# Mutations in a minibinder against a DinB family protein

The target is a DinB family protein from an Ignavibacteria bacterium.

Target sequence: MAAKFRKGVKGALLDEYQNAVNDLKKNISDINETDLKIISGHKTSNKDCVSVQSVLTHVVLCGYNYMTMIDIHKGNSDSPWPKRVFFNTIKEYNSALDRMFDHTVKTFDKVAESEMYEPDPAKKILTGWGQLYDYEQLMEHAIVHISRHRRQIQKFIQDRK

Starting binder: MEKLIAEIIKLIRKLLKNPKGKKEAIRLKLEFRSILEDNKGDEDKLEKLLIEIIKKLKKLWKEVKKEDN

Co-folded model of the target and the binder:
Amino acid sequence: MAAKFRKGVKGALLDEYQNAVNDLKKNISDINETDLKIISGHKTSNKDCVSVQSVLTHVVLCGYNYMTMIDIHKGNSDSPWPKRVFFNTIKEYNSALDRMFDHTVKTFDKVAESEMYEPDPAKKILTGWGQLYDYEQLMEHAIVHISRHRRQIQKFIQDRK
Amino acid sequence: MEKLIAEIIKLIRKLLKNPKGKKEAIRLKLEFRSILEDNKGDEDKLEKLLIEIIKKLKKLWKEVKKEDN
Repeated sequence: MAAKFRKGVKGALLDEYQNAVNDLKKNISDINETDLKIISGHKTSNKDCVSVQSVLTHVVLCGYNYMTMIDIHKGNSDSPWPKRVFFNTIKEYNSALDRMFDHTVKTFDKVAESEMYEPDPAKKILTGWGQLYDYEQLMEHAIVHISRHRRQIQKFIQDRK
Repeated sequence: MEKLIAEIIKLIRKLLKNPKGKKEAIRLKLEFRSILEDNKGDEDKLEKLLIEIIKKLKKLWKEVKKEDN
């Protein structure tokens, strides 16, 4: 029984992000620790995504990066950018993913439902990849991003057969 | 292709204004974004997947307009 039904657009997006985190954790639950570090991506545009380990580190890092973007946008210009951290076990990555999601919830506790949508480009976040996002769009990006990397990990595992 | 995308955007906007369908509309919006990212360069597959999204959105809209809740 999951009573994780949050209200509004903010709540629905947090619920979907939680689902995406849980799906990733399920997909990695059977990976043994020796397979975590196997180099699988030969021609990737992101050199930080060449193993299950590096993809998971990238996912955690990006999840914190999105929240720092929001903190800075809301006026906390001194909010520190997250550090890249590698772990050696799946258990540690599961914990890191849970902490990343908990941090996301705490960040969005400071965001009113009315702040999620912003049609004025001048009031949006200029992302590091050159797109203008409101908070809704940034959260949607985070959800799609983690789901894409879950599929990337599935492909790495499948290609080892 | 542009017509399918424009129709999807219009349907999502209508649904997001309605509290009864908002949660499922968000799920379909996320599916739509994922389909666009995952199927660049495969126009036939993309078109089929976008048609399926339109069908889901139209079904949701019918349910939202006629539901007592």

All structures and binding outcomes described here are computed predictions, not measurements.

## L30V

The first variant replaces L30 in helix 2 of the starting binder, which has no reliable docked position and thus no assignable contacts. Under L30V, predicted affinity moves sharply upward. The binder now docks, with V30 against target I143, suggesting that a compact, β-branched side chain suits this hydrophobic spot. This variant becomes the parent, the design on which further mutations are made.

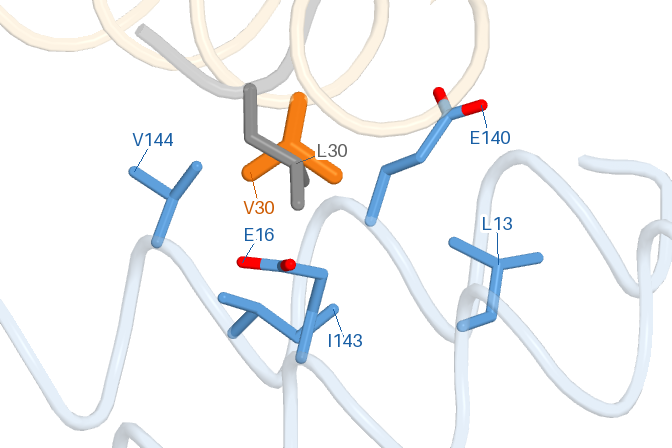
L30V is shown with target L13, E16, E140, I143 and V144, with the old side chain gray, the new one orange and target residues blue. These views use one predicted model apiece and draw its polar contacts as dashes; some don't hold up in repeat predictions, and the text doesn't count them.

## I26V

Binder I26, in helix 2, rests against target V9, A12 and L13. It would seem that I26V leaves predicted affinity higher, and it is carried forward. Valine reaches the same residues with one carbon fewer, so this nonpolar patch may accommodate the smaller side chain more easily.

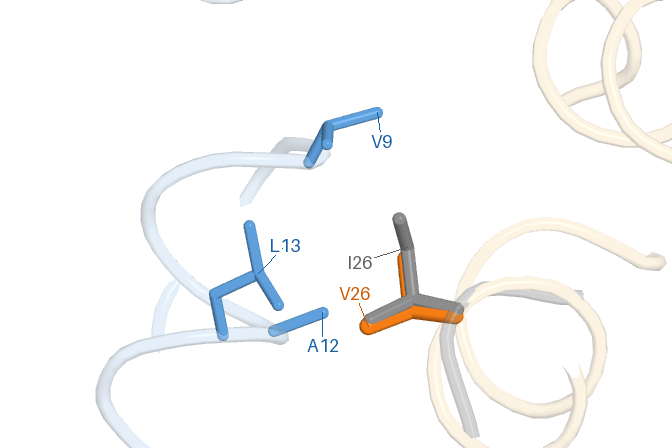
I26V is shown with target V9, A12 and L13.

## V30A and E37D

Binder V30 contacts target I143, while E37, farther along helix 2, hydrogen-bonds to target H141, touches V144 and forms a salt bridge with R148. The V30A/E37D variant is predicted to be a much weaker binder than the parent. It has no dependable placement on the target. Each mutation shortens a side chain and may leave its partners out of reach, but their effects cannot be separated.

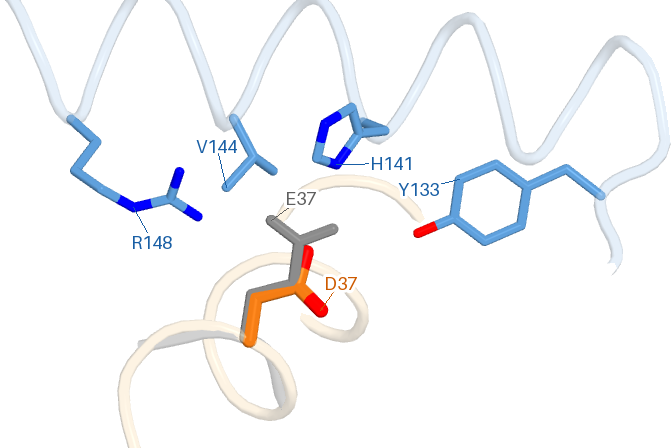
E37D is overlaid on the parent's pose beside target Y133, H141, V144 and R148.

## L16K, V30L and S34I

Binder L16, in helix 1, touches target V9, while V30 and S34 in helix 2 touch target I143 and V144, respectively. Together, L16K, V30L and S34I strongly destabilize the modelled complex.

The binder shifts: K16 pairs with target E136, L30 meets target E16, E140 and I143, and I34 only grazes target V144. Binder R13 loses target Y117 and E136, and binder K22 loses target G8, although binder K23 and R27 gain contact with target A12. Leucine at 30 is a plausible cause, given the starting design, but the other mutations may contribute.

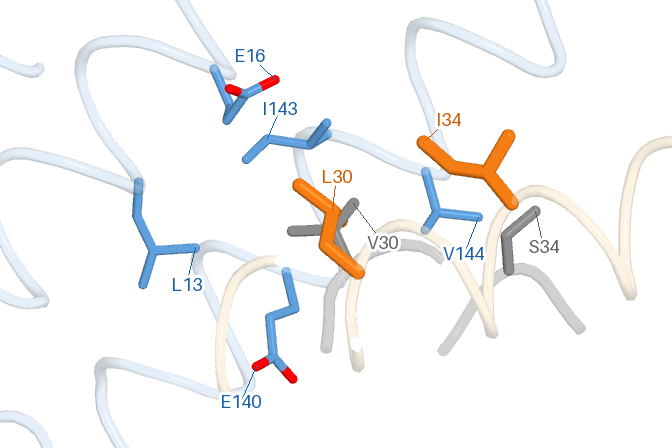
V30L and S34I are shown with target L13, E16, E140, I143 and V144.

## R13H and K23V

In helix 1, R13 lies against target Y117 and pairs with E136; in helix 2, K23 lies against target F5 and pairs with D15. Under R13H and K23V, computed affinity moves steeply downward. No reliable complex emerges, possibly because neither replacement offers a long, positively charged side chain to these acidic partners.

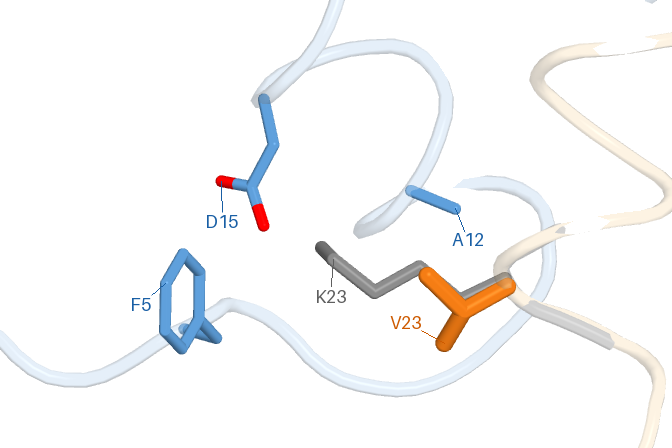
K23V is overlaid on the parent's pose beside target F5, A12 and D15.

## R33I, E37M and D38S

In helix 2, R33 hydrogen-bonds to target Y133, pairs with E140 and lies along Q137, H141 and V144. Binder E37 engages target H141, V144 and R148, and binder D38 pairs with target R148 and R151. It would seem that R33I, E37M and D38S leave predicted affinity far lower. Docking becomes uncertain, probably because this polar network loses its charged binder groups all at once.

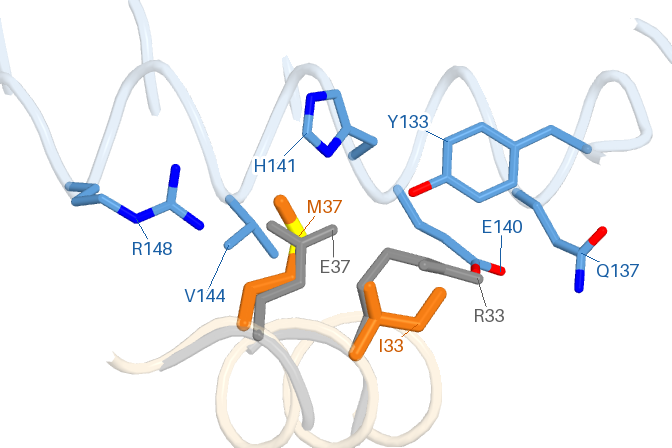
R33I and E37M are overlaid on the parent's pose beside target Y133, Q137, E140, H141, V144 and R148.

## S34E

Binder S34 sits against target V144. The S34E variant is about the same as the parent in predicted binding and is not retained. Glutamate keeps that contact and adds a salt bridge to target R151, while binder R33 loses target Q137. The new charge pair may barely repay the cost of shedding water.

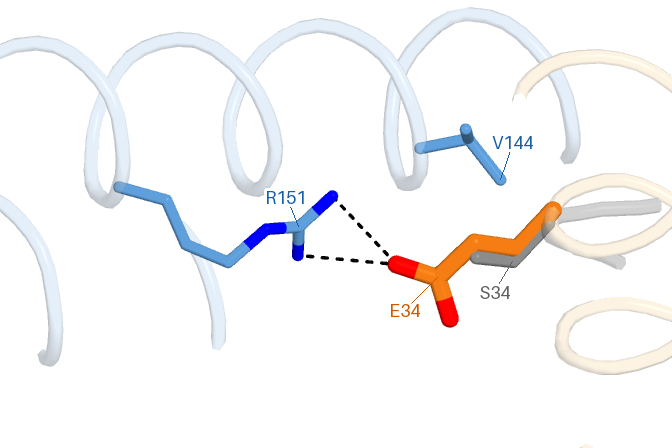
S34E is shown with target V144 and R151.

## R27K

Binder R27, in helix 2, lies against target E16 and forms a salt bridge with it. R27K leaves the modelled complex about as stable as before and is not kept. Lysine still touches target E16 without the bridge, and binder E37 gains packing against target H141. The bridge appears dispensable.

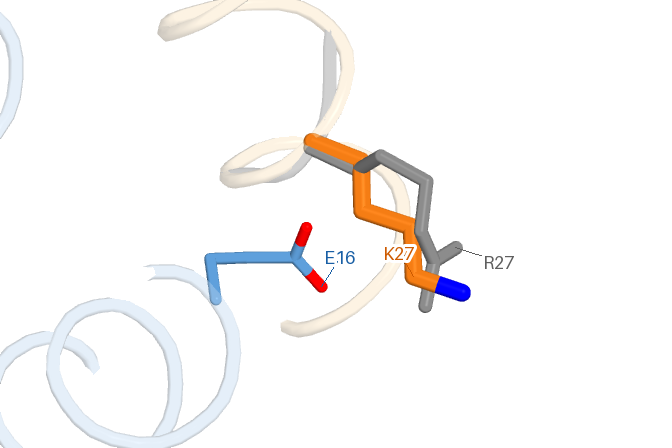
R27K is shown with target E16.

## K23F, K29N and E37R

Binder K23 contacts target F5 and D15, K29 in helix 2 bridges target E136 and E140, and E37 engages target H141, V144 and R148. Under K23F, K29N and E37R, expected affinity drops far below the parent's. No trustworthy pose remains. Removing lysines from acidic partners and placing arginine near target R148 could each spoil the charge match.

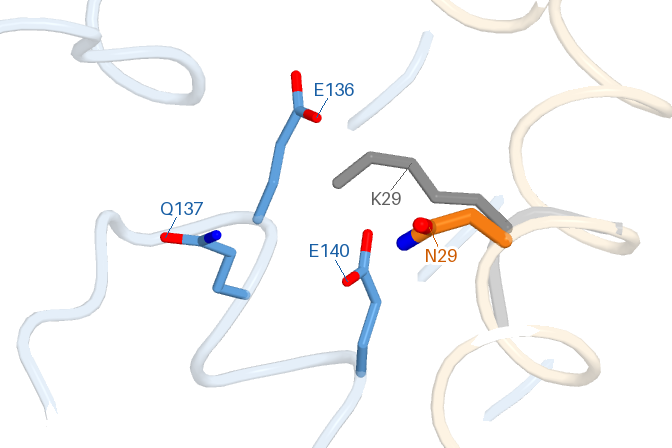
K29N is overlaid on the parent's pose beside target E136, Q137 and E140.

## D38E

Binder D38 forms salt bridges with target R148 and R151. It would seem that D38E leaves predicted affinity about where it was, so the parent stands. The longer acid pairs only with target R151. Binder E37 takes over from R33 in hydrogen-bonding to target Y133, suggesting that nearby polar contacts can rearrange at little cost.

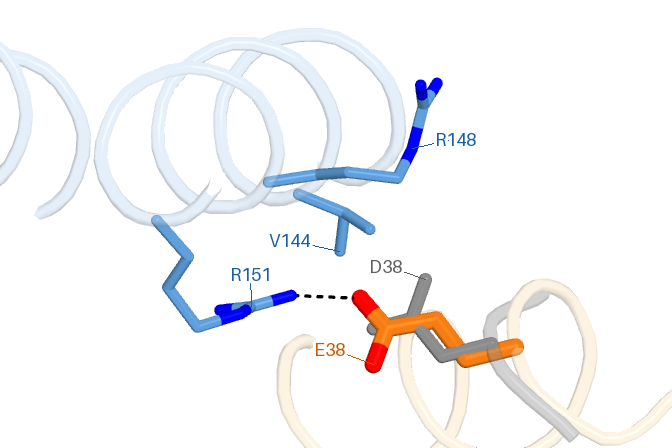
D38E is shown with target V144, R148 and R151.

## D38H

The same aspartate, paired with target R148 and R151, now becomes histidine. The D38H variant is essentially no different from the parent in computed binding and is set aside. H38 leans on target R148 and hydrogen-bonds to it, and the bond to target Y133 again passes from binder R33 to E37. Negative charge at 38 therefore seems optional.

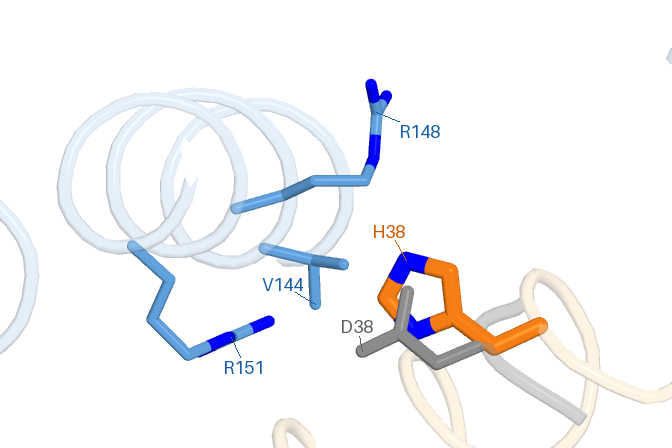
D38H is shown with target V144, R148 and R151.

## L16Y and V30I

Binder L16 touches target V9, and binder V30 touches target I143. L16Y with V30I stabilizes the predicted complex, and both are carried forward.

Y16 stays on target V9, while I30 spans target L13, E16 and I143. Binder R33 gives up its salt bridge to target E140 and its packing against Q137 and H141. Isoleucine may help by keeping valine's β-branch while filling more space, although neither mutation is tested alone.

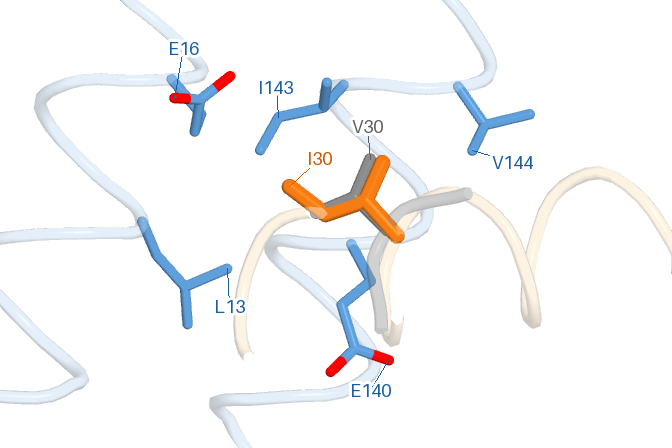
V30I is shown with target L13, E16, E140, I143 and V144.

## L15I, K22I and S34E

Binder L15, in helix 1, has no persistent target contact; in helix 2, K22 rests on target G8 and V9, and S34 on target V144. Under L15I, K22I and S34E, modelled affinity moves upward, and this variant becomes the parent.

I15 still lacks a steady partner, I22 covers target G8 and V9, and E34 adds a salt bridge to target R151. Binder I30 also reaches target E140. S34E alone is neutral in an earlier parent, so a better nonpolar match at 22 is a plausible but unproven explanation.

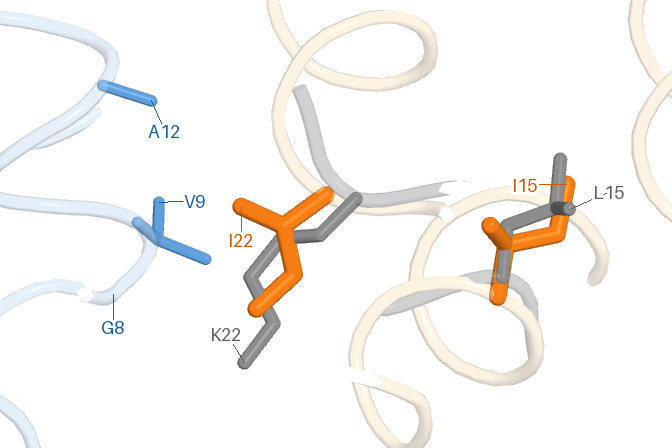
K22I and L15I are shown with target G8, V9 and A12.

## R27K in the current parent

Binder R27 still forms its salt bridge with target E16. It would seem that R27K again leaves predicted affinity roughly where it was, and arginine stays. Lysine keeps the packing but not the bridge, reinforcing the inference that this charge pair adds little.

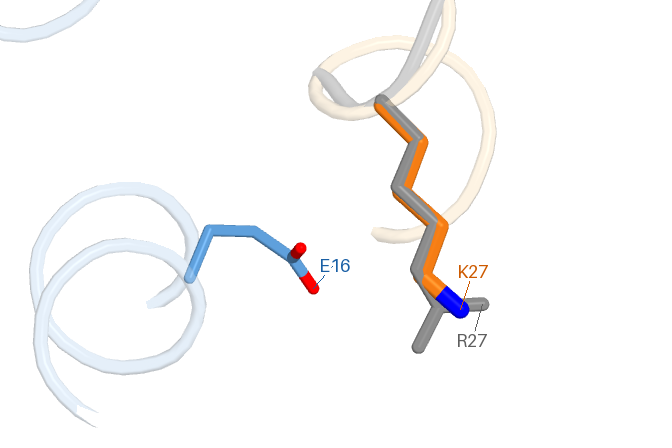
R27K is shown with target E16.

## V26L, K29R and R33Y

Binder V26 contacts target V9, A12 and L13; K29 bridges target E136 and E140; and R33 lies along target Y133, E140 and V144. The V26L/K29R/R33Y variant is predicted to bind far more weakly than the parent.

L26 trades target V9 for E16, Y33 lacks the contact with target Y133, and R29 preserves the salt bridges. Binder I30 loses target L13 and E140, and binder E37 loses its hydrogen bond to target H141. Added bulk at 26 or 33 may unseat helix 2.

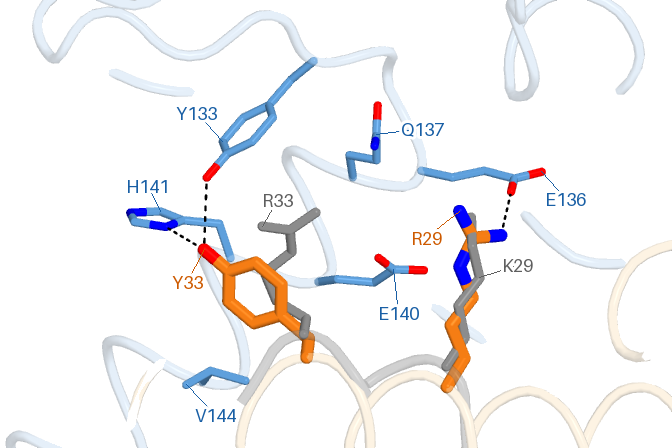
R33Y and K29R are shown with target Y133, E136, Q137, E140, H141 and V144.

## I22T and D38E

Binder I22 covers target G8 and V9, while D38 now only brushes target R151. Together, I22T and D38E leave computed stability essentially unchanged, and neither is adopted. T22 keeps the same partners and E38 pairs with target R148. Threonine, also β-branched, may be an adequate substitute for isoleucine here.

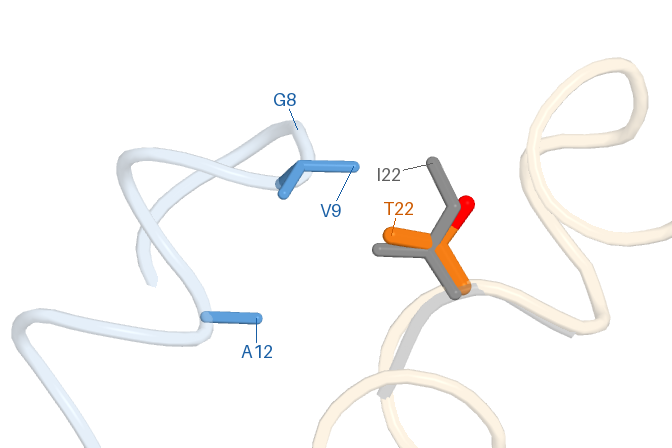
I22T is shown with target G8, V9 and A12.

## Y16L and K29P

Binder Y16 touches target V9, and binder K29 bridges target E136 and E140. Under Y16L and K29P, predicted affinity falls steeply. The binder cannot be placed with confidence. Earlier parents dock with leucine at 16, so proline is the likelier cause: it removes the charge and tends to break helices.

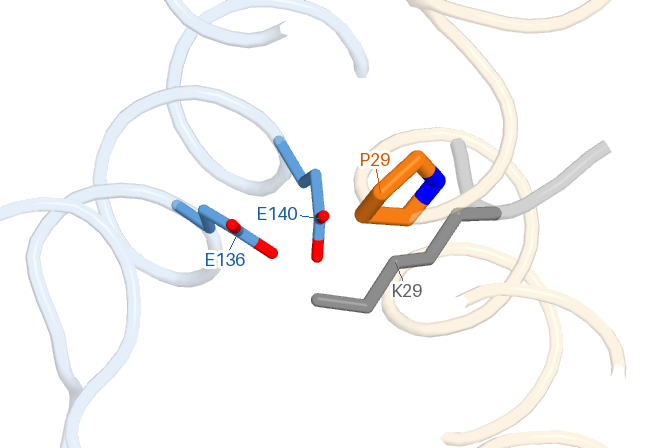
K29P is overlaid on the parent's pose beside target E136 and E140.

## Y16F and V26A

Binder Y16 contacts target V9, and binder V26 contacts target V9, A12 and L13. It would seem that Y16F and V26A leave expected affinity about level, and the parent is kept. F16 still meets target V9, suggesting that the hydroxyl is unnecessary. A26 only skims target A12 and L13; the contacts do not explain why this is tolerated.

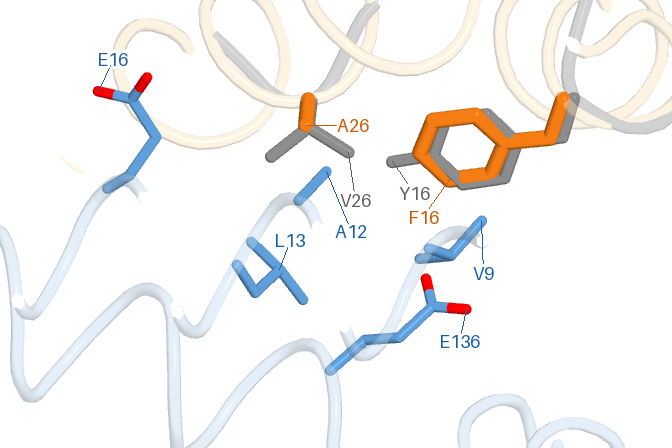
V26A and Y16F are shown with target V9, A12, L13, E16 and E136.

## K23R

In this parent, binder K23 touches only target F5. The K23R variant is about equal to the parent in predicted binding and is not retained. Arginine adds packing against target A12, a salt bridge to D15 and a hydrogen bond to the R6 backbone. The cost of immobilizing a flexible side chain may offset these gains.

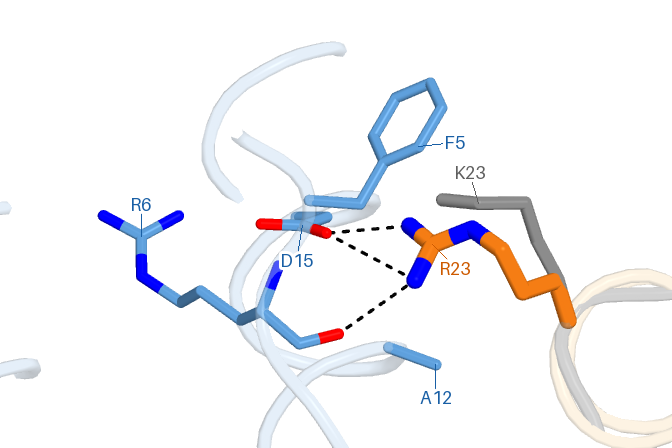
K23R is shown with target F5, R6, A12 and D15.

## Final design and target preferences

The best design carries L15I, L16Y, K22I, I26V, L30I (by way of valine) and S34E. It has a confidently modelled interface and is predicted to bind far better than the start.

Final binder: MEKLIAEIIKLIRKIYKNPKGIKEAVRLKIEFREILEDNKGDEDKLEKLLIEIIKKLKKLWKEVKKEDN

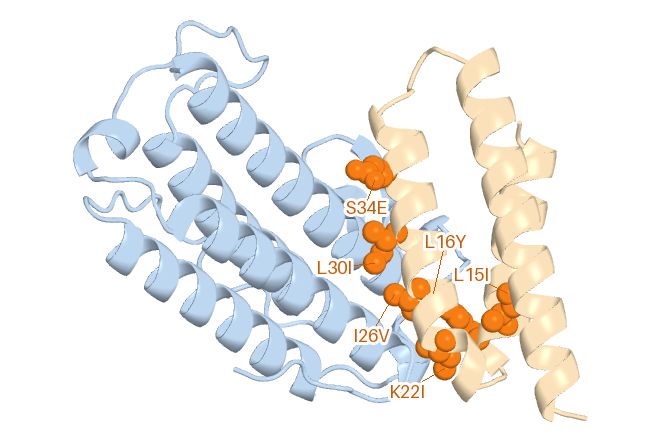
The final complex is shown with the target pale blue, the binder pale orange and side chains that differ from the start as orange spheres.

The predictions favor a binder whose helix 2 lays compact nonpolar side chains against target V9, A12, L13 and I143. Binder position 30 does best with β-branched valine or isoleucine, and 26 with a small residue such as valine. Isoleucine or threonine fits at 22, and an aromatic ring at 16.

Around this core, the favored designs keep binder R13 and K29 facing the acidic patch of target E136 and E140, a long basic residue at 23 against target F5, R33 along target Y133 and V144, and E37 at target H141. Salt bridges from binder positions 27, 34 and 38 appear to matter little individually.

The predictions argue against leucine at 30 and, with less certainty because the mutations come in groups, against alanine there, leucine at 26 combined with tyrosine at 33, proline within helix 2, and removing or reversing several interface charges at once.